Engineer: An arginine juts from a helix at the edge of this site, on a DUF2795 domain-containing protein from Pararobbsia.

The target sequence is: MSDHRDKRASRPAHSSASRGTRLPNPIEVQKALGGLAYPASKRALVECARARGAKHEIVSTLDQLPDGDYVGPAAISRAMGKLWH

The starting 94-residue minibinder is: SKYSEKELKKYMKELEKEAKEYAESEDVAEFLINIIRFAYKNPEEYKKSVNKLDDSKKGKTLKEIAETIERGFENLVKPKEVAKELVKIQKKLN

Here is the predicted structure of the unmutated complex.
């Protein structure tokens, strides 16, 4: 019968301080992308890193990059730096 | 290190500037700057990662980059010369 929705959307803005909040180690990122052919899609980055056993932090960071093709290792590093702005 | 934190930070900033000047693209500059900055801020983690690099072509190249940066900080090697070497080495990563 009658509809009453709770429109209370107040959120305490508390963060978990223990999550990864720093730029991933760039040596480990490049190691994770060894053997990748460029240009490479975001999906190819993630698949390559996963196949090479990269830490979850690295795989997760690559998965957060904008969709599109990456022309080389430096483009990936630049995109990753922008995530932490 | 035998240098003060202020001297090392100044060196890091000069090396970043030279990497930006010598790099053939903005992407290469950012690649090198990220490594330089990480090495300055996280020297022990950096060294551990470098020691775990394998004998593949990419692993050896990353080790060359890493060791060149380490020598720069250890001896305050002229930033221009370090940046020039880094740009030369990074071309081998592809």
């Amino acid at each position: 019968m009658s509809d009453h929705r709770d429109k209370r959307a107040s959120r305490p803005a508390h963060s978990s301080a223990s999550r990864g909040t720093r730029l991933p180690n760039p040596i480990e990122v490049q190691k994770a992308l060894g053997g990748l052919a460029y240009p490479a899609s975001k999906r190819a980055l993630v698949e390559c890193a996963r196949a090479r056993g990269a830490k979850h932090e690295i795989v997760s960071t690559l998965d957060q990059l904008p969709d599109g093709d990456y022309v080389g290792p430096a483009a990936i590093s630049r995109a990753m730096g922008k995530l932490w702005h | 290190s035998k240098y003060s934190e202020k001297e090392l930070k100044k060196y890091m900033k000069e090396l970043e500037k030279e990497a930006k000047e010598y790099a053939e693209s903005e992407d290469v500059a950012e690649f090198l700057i990220n490594i330089i900055r990480f090495a300055y801020k996280n020297p022990e983690e950096y060294k551990k990662s470098v020691n775990k690099l394998d004998d593949s072509k990419k692993g050896k190249t990353l080790k060359e980059i890493a060791e060149t940066i380490e020598r720069g900080f250890e001896n305050l090697v002229k930033p221009k010369e370090v940046a020039k070497e880094l740009v030369k080495i990074q071309k081998k990563l592809n």

Analyst: That is the target's Arg78, which faces acidic residues on binder helix 2. All structures and binding changes here are computed, and none is confirmed by measurement. Each design is compared with the template, the best one so far.

Engineer: In helix 2, binder Asn34 touches target Leu23 and hydrogen-bonds to the backbone of target Ser77. What does Asn34Asp do?

Analyst: Predicted affinity holds steady. Aspartate only grazes target Pro26 and Ser77, so the asparagine's hydrogen bond seems dispensable.

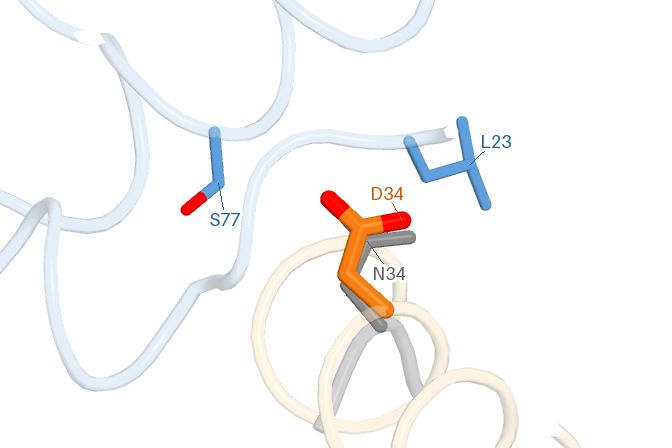
Asn34Asp near target Leu23 and Ser77, with the old side chain gray, the new one orange and target residues blue. Throughout, dashed lines are the polar contacts of just the one model drawn; a bond that most other predictions lack is treated as absent in the text.

Engineer: And Asn34Thr, replacing that same asparagine?

Analyst: Again there is no predicted change. Threonine rests against target Pro26, perhaps offsetting the contacts it gives up.

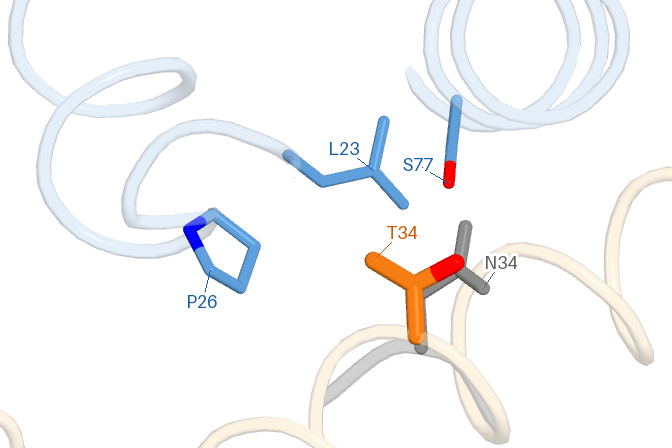
Asn34Thr with target Leu23, Pro26 and Ser77.

Engineer: Binder Asp27 lies against target Ala74 and Ala75 and forms a salt bridge with Arg78. What about Asp27Glu?

Analyst: It is predicted to bind about equally. Glutamate touches all three, while the salt bridge passes to binder Glu30. Neighboring acids can apparently share this role.

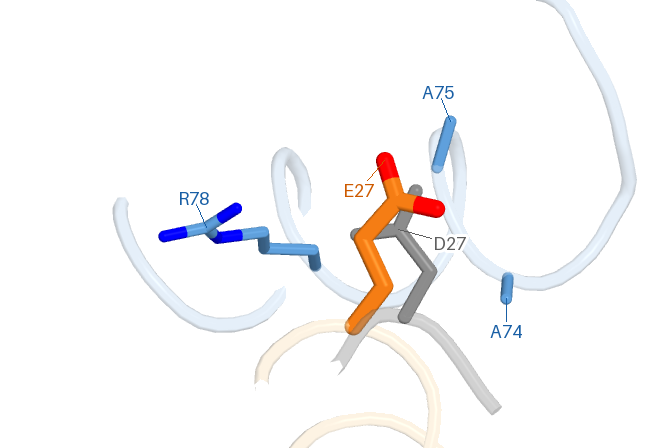
Asp27Glu with target Ala74, Ala75 and Arg78.

Engineer: Binder Phe31 covers target Gln30, Ala74 and Ser77, and loop residue Leu53 meets target Ile27. How does Phe31Ile/Leu53Ile fare?

Analyst: Predicted binding stays level. Ile31 contacts target Pro73 and Ala74, and Ile53 keeps target Ile27. Binder Glu26 lets go of target Arg78, but extra packing by binder Phe38 and Leu62 may compensate.

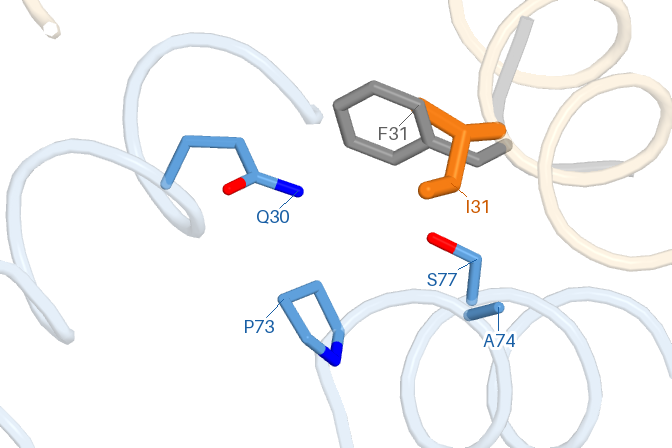
Phe31Ile with target Gln30, Pro73, Ala74 and Ser77.

Engineer: Binder Phe38, in helix 2, sits over target Asn25 and Pro26. What happens with Phe38Thr?

Analyst: The predicted loss is large, and the complex has no reliable placement. Aromatic rings stack well against proline, and threonine is probably too small to cover that surface.

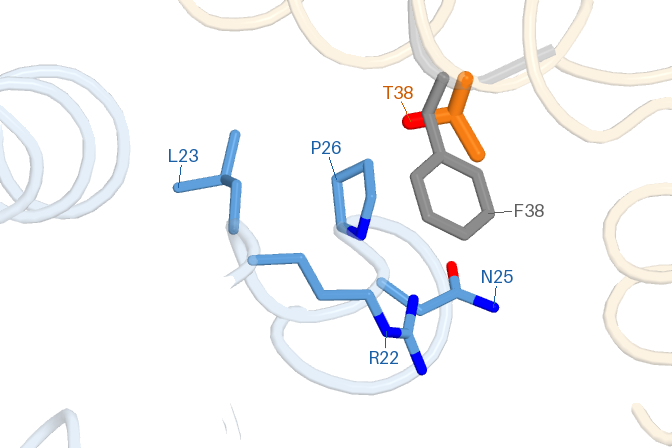
Phe38Thr laid onto the earlier design's pose, with target Arg22, Leu23, Asn25 and Pro26.

Engineer: In helix 3, binder Ser49 hydrogen-bonds to target Asn25 and Glu28 and touches Ile27. In helix 4, Lys58 bonds to the backbone of target Leu33. What of Ser49Glu/Lys58Tyr?

Analyst: The pair is predicted to diminish binding. Tyr58 hydrogen-bonds to target Gln30 and touches Gly34, but Glu49 loses the serine's bonds and brings negative charge beside target Glu28. Repulsion is plausible, though neither edit is isolated.

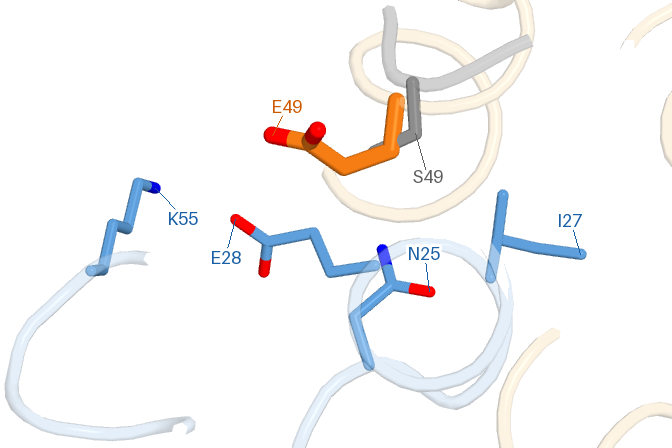
Ser49Glu with target Asn25, Ile27, Glu28 and Lys55.

Engineer: Binder Val28 only brushes target Ala74. How does Val28Phe compare?

Analyst: Predicted affinity decreases. The ring finds no lasting target contact. Binder Arg37 gains target His85, but binder Phe31 loses target Ala74 and binder Ser49 loses packing against target Glu28. The added bulk may shift helix 2.

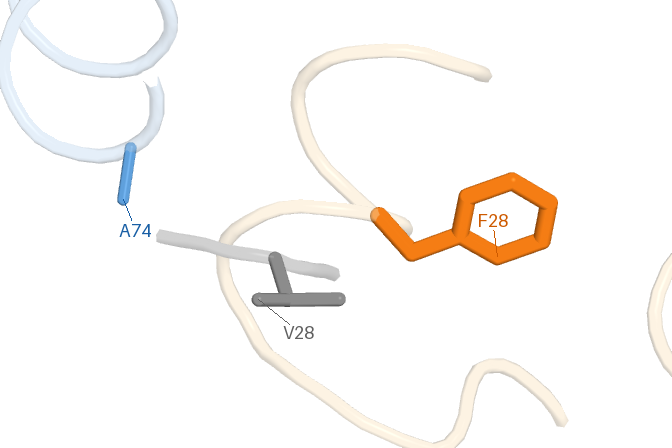
Val28Phe with target Ala74.

Engineer: Binder Asn34 still meets target Leu23 and the Ser77 backbone. What does Asn34Gln do?

Analyst: It is predicted to boost binding, and becomes the template. Glutamine keeps both interactions and also nestles against target Ser77. Its extra methylene probably provides reach that asparagine, aspartate and threonine lack.

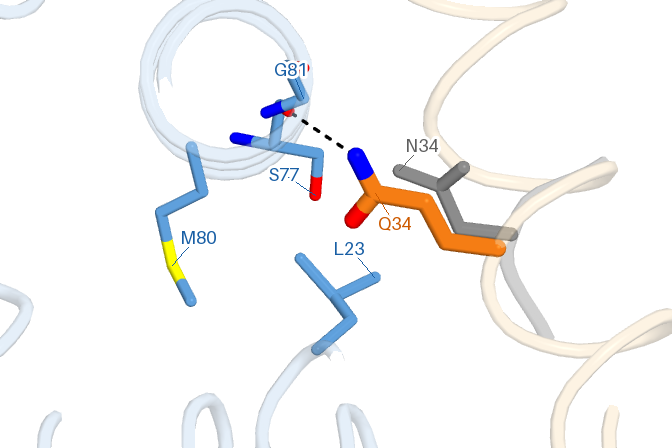
Asn34Gln with target Leu23, Ser77, Met80 and Gly81.

Engineer: Binder Lys52, in helix 3, makes only glancing contact with target Lys31. And Lys52Glu?

Analyst: That brings a predicted gain and is carried forward. Glu52 forms a salt bridge with target Lys31, despite lying near target Glu28. Removing a positive charge beside another may matter as much as the bridge itself.

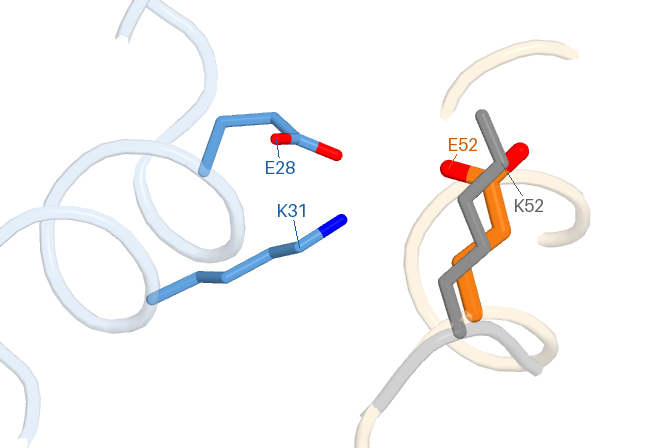
Lys52Glu with target Glu28 and Lys31.

Engineer: Binder Lys58 now touches target Gln30 and bonds to the backbones of Gln30 and Leu33. What about Lys58Leu?

Analyst: Predicted affinity is essentially unchanged. Leucine merely skims target Gln30, Lys31 and Gly34, suggesting that those hydrogen bonds contribute little in this template.

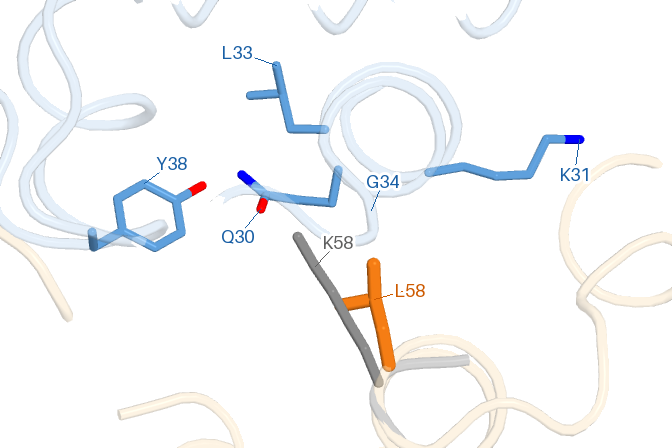
Lys58Leu with target Gln30, Lys31, Leu33, Gly34 and Tyr38.

Engineer: Binder Phe31 covers target Gln30, Ala74 and Ser77, while Leu62 in helix 4 also meets that glutamine. How does Phe31Trp/Leu62Phe do?

Analyst: It is predicted to bind worse. Trp31 keeps target Ala74 and Ser77 but loses Gln30, and Phe62 touches target Ile27 and Gln30. Enlarging both may crowd the interface, though the contacts give no clear explanation.

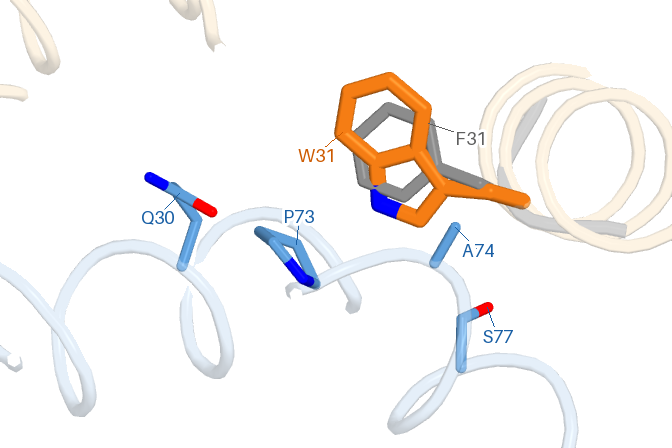
Phe31Trp with target Gln30, Pro73, Ala74 and Ser77.

Engineer: Binder Phe38 rests on target Asn25 and Pro26, and the C-terminal Asn94 has no stable target contact. What comes of Phe38Tyr/Asn94Gln?

Analyst: Predicted affinity increases greatly, making this the template. Tyr38 keeps the ring's contacts. Gln94 reaches target Pro73 and hydrogen-bonds to the Ala74 backbone, and binder Phe31 also gains target Pro73, though binder Asp27 loses its salt bridge. Anchoring the terminus may help, but the credit belongs to the pair.

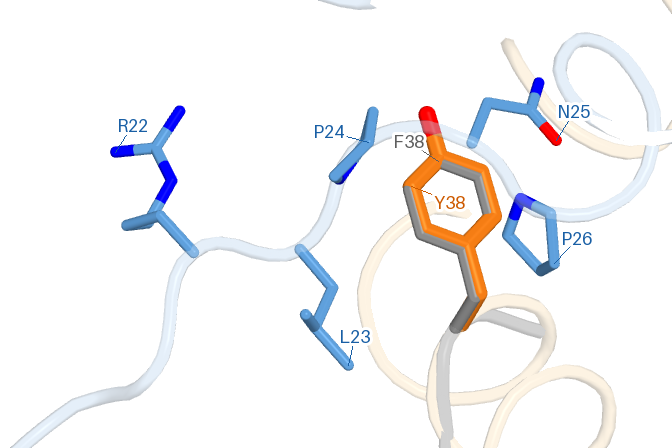
Phe38Tyr with target Arg22, Leu23, Pro24, Asn25 and Pro26.

Engineer: With binder Gln94 against target Pro73 and Ala74, what does Gln94Phe do?

Analyst: It causes a large predicted loss. Phenylalanine makes no persistent contact and has no side-chain hydrogen bond to offer. Since asparagine also fails to engage, this spot seems to need both length and polarity.

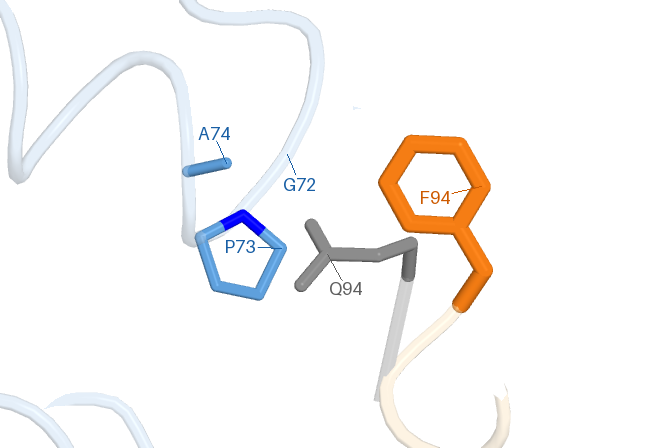
Gln94Phe with target Gly72, Pro73 and Ala74.

Engineer: Binder Leu62 leans on target Gln30. And Leu62Met?

Analyst: The prediction is neutral. Methionine, similarly sized and nonpolar, keeps that contact. Binder Asp54 gains a salt bridge with target Arg52, while binder Ser49 loses its bond to target Glu28.

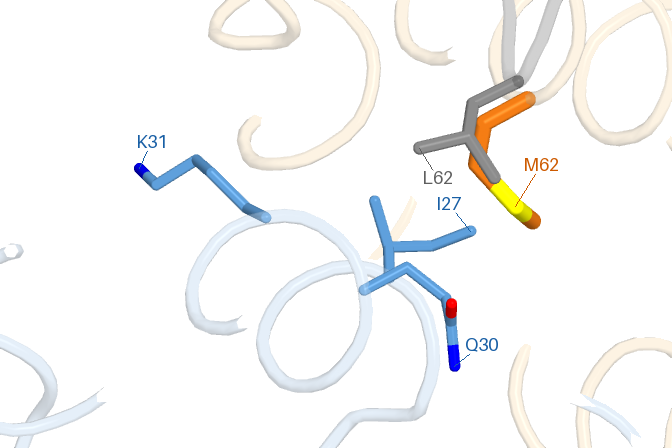
Leu62Met with target Ile27, Gln30 and Lys31.

Engineer: Binder Glu30 lies along target Arg78. What happens with Glu30Gly?

Analyst: This is predicted to diminish binding sharply. Glycine loses the contact, even as binder Asp27 regains its salt bridge to that arginine. Glycine also tends to destabilize helices, so both lost packing and a looser helix 2 could contribute.

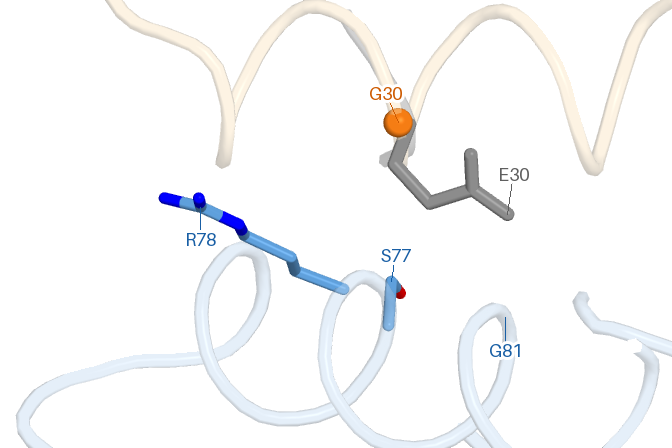
Glu30Gly with target Ser77, Arg78 and Gly81.

Engineer: Binder Tyr38 covers target Asn25 and Pro26, and Lys58 now just grazes the target around Leu33 to Tyr38. How about Tyr38Trp/Lys58Leu?

Analyst: The design is predicted to bind far worse. Trp38 keeps the tyrosine's contacts, and Leu58 hardly engages. Elsewhere, binder Phe31 loses target Pro73, binder Glu52 its salt bridge and binder Gln94 its hydrogen bond. The whole binder may shift, and neither edit can be blamed alone.

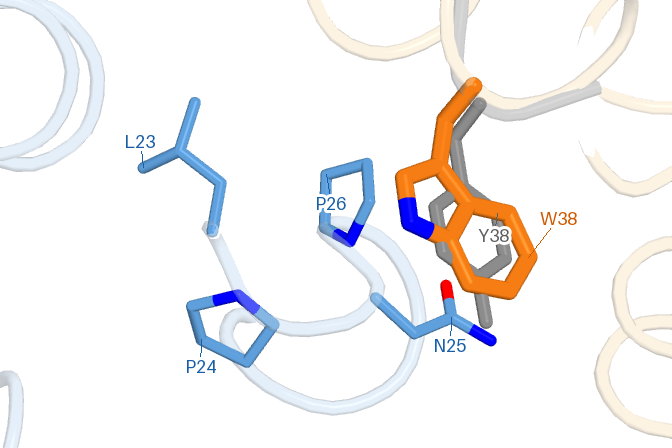
Tyr38Trp with target Leu23, Pro24, Asn25 and Pro26.

Engineer: Binder Ile35 touches target Pro26, alongside binder Tyr38. What about Ile35Phe/Tyr38Trp?

Analyst: Predicted binding is much the same. Phe35 adds target Ile27 and Trp38 adds target Pro24, without net benefit. Tryptophan can evidently be accommodated, at least with this neighbor.

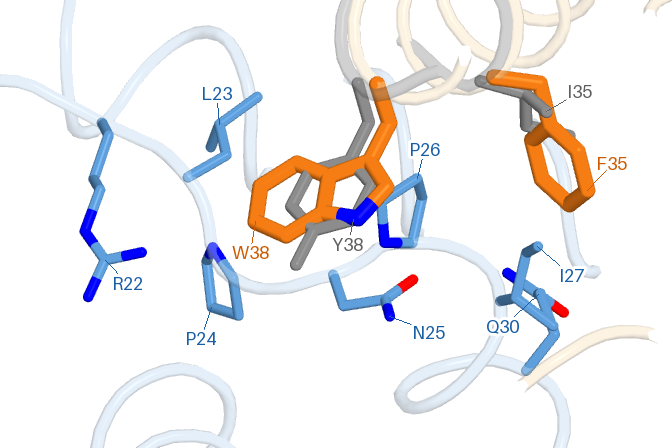
Ile35Phe/Tyr38Trp with target Pro24, Asn25, Pro26 and Ile27.

Engineer: Binder Ser49 still bonds to target Asn25 and Glu28, and Lys58 skirts the loop near target Gly34. What does Ser49Glu/Lys58Leu give?

Analyst: A large predicted loss. Glu49 bonds to target Asn25 but only presses against Glu28, and Leu58 touches target Lys31, whose salt bridge with binder Glu52 disappears. Clustered acids may be responsible. However, both designs carrying Lys58Leu on this template have large predicted losses, so its earlier neutrality may not transfer.

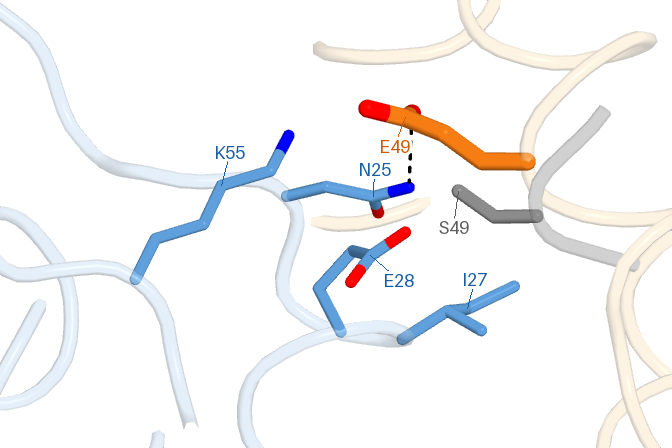
Ser49Glu with target Asn25, Ile27, Glu28 and Lys55.

Engineer: Binder Glu52 pairs with target Lys31 near Glu28, and Ala66 in helix 4 brushes target Ile27. How does Glu52Asp/Ala66Gly fare?

Analyst: There is no appreciable predicted change. Asp52 scarcely reaches target Lys31, and Gly66 makes no regular contact. This suggests that the charge at position 52 matters more than a direct salt bridge.

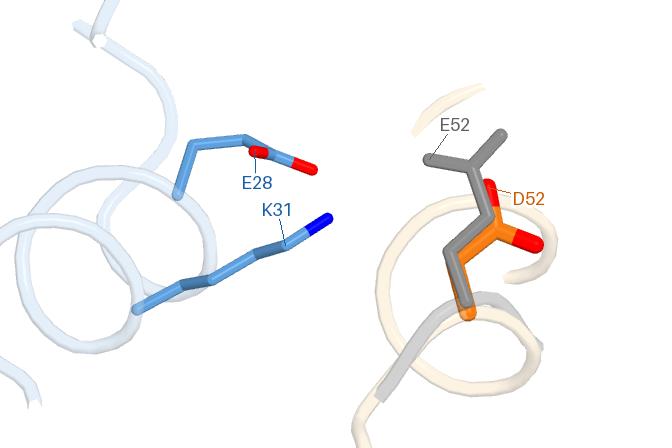
Glu52Asp with target Glu28 and Lys31.

Engineer: Which design is best overall?

Analyst: The one carrying Asn34Gln/Phe38Tyr/Lys52Glu/Asn94Gln. It is predicted to bind far better than the start, with a confidently modelled interface.

Its sequence is: SKYSEKELKKYMKELEKEAKEYAESEDVAEFLIQIIRYAYKNPEEYKKSVNELDDSKKGKTLKEIAETIERGFENLVKPKEVAKELVKIQKKLQ

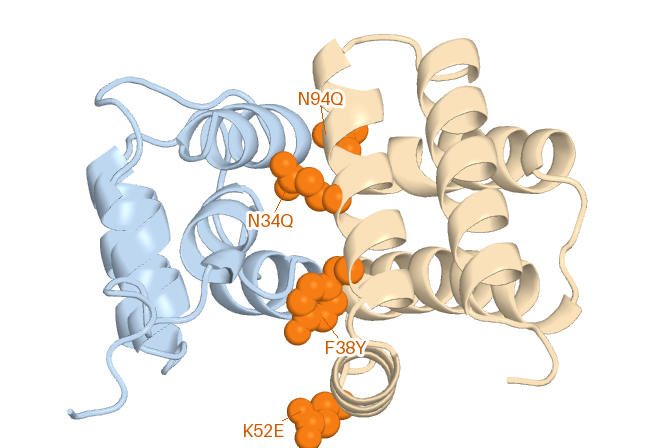
The final complex, with the target pale blue, the binder pale orange and side chains that differ from the start as orange spheres.

Engineer: So what does this target want from a binder?

Analyst: The predictions favor an aromatic ring at binder position 38, over target Asn25 and Pro26. They favor glutamines at 34 and 94, long enough to reach the target backbone at Ser77 and Ala74. Binder acids at 26, 27 and 30 flank target Arg78, and an acid at 52 suits target Lys31. Binder Ser49 fits between target Asn25 and Glu28, while nonpolar or aromatic binder residues at 31, 35, 46, 53 and 62 cover target Pro26, Ile27, Gln30 and Ala74.

On the binder, the predictions argue against threonine at 38, glycine at 30 and phenylalanine at 28 or 94. With less certainty, because the edits come in pairs, they also disfavor glutamate at 49, enlarging 31 and 62 together, and combining leucine at 58 with other changes.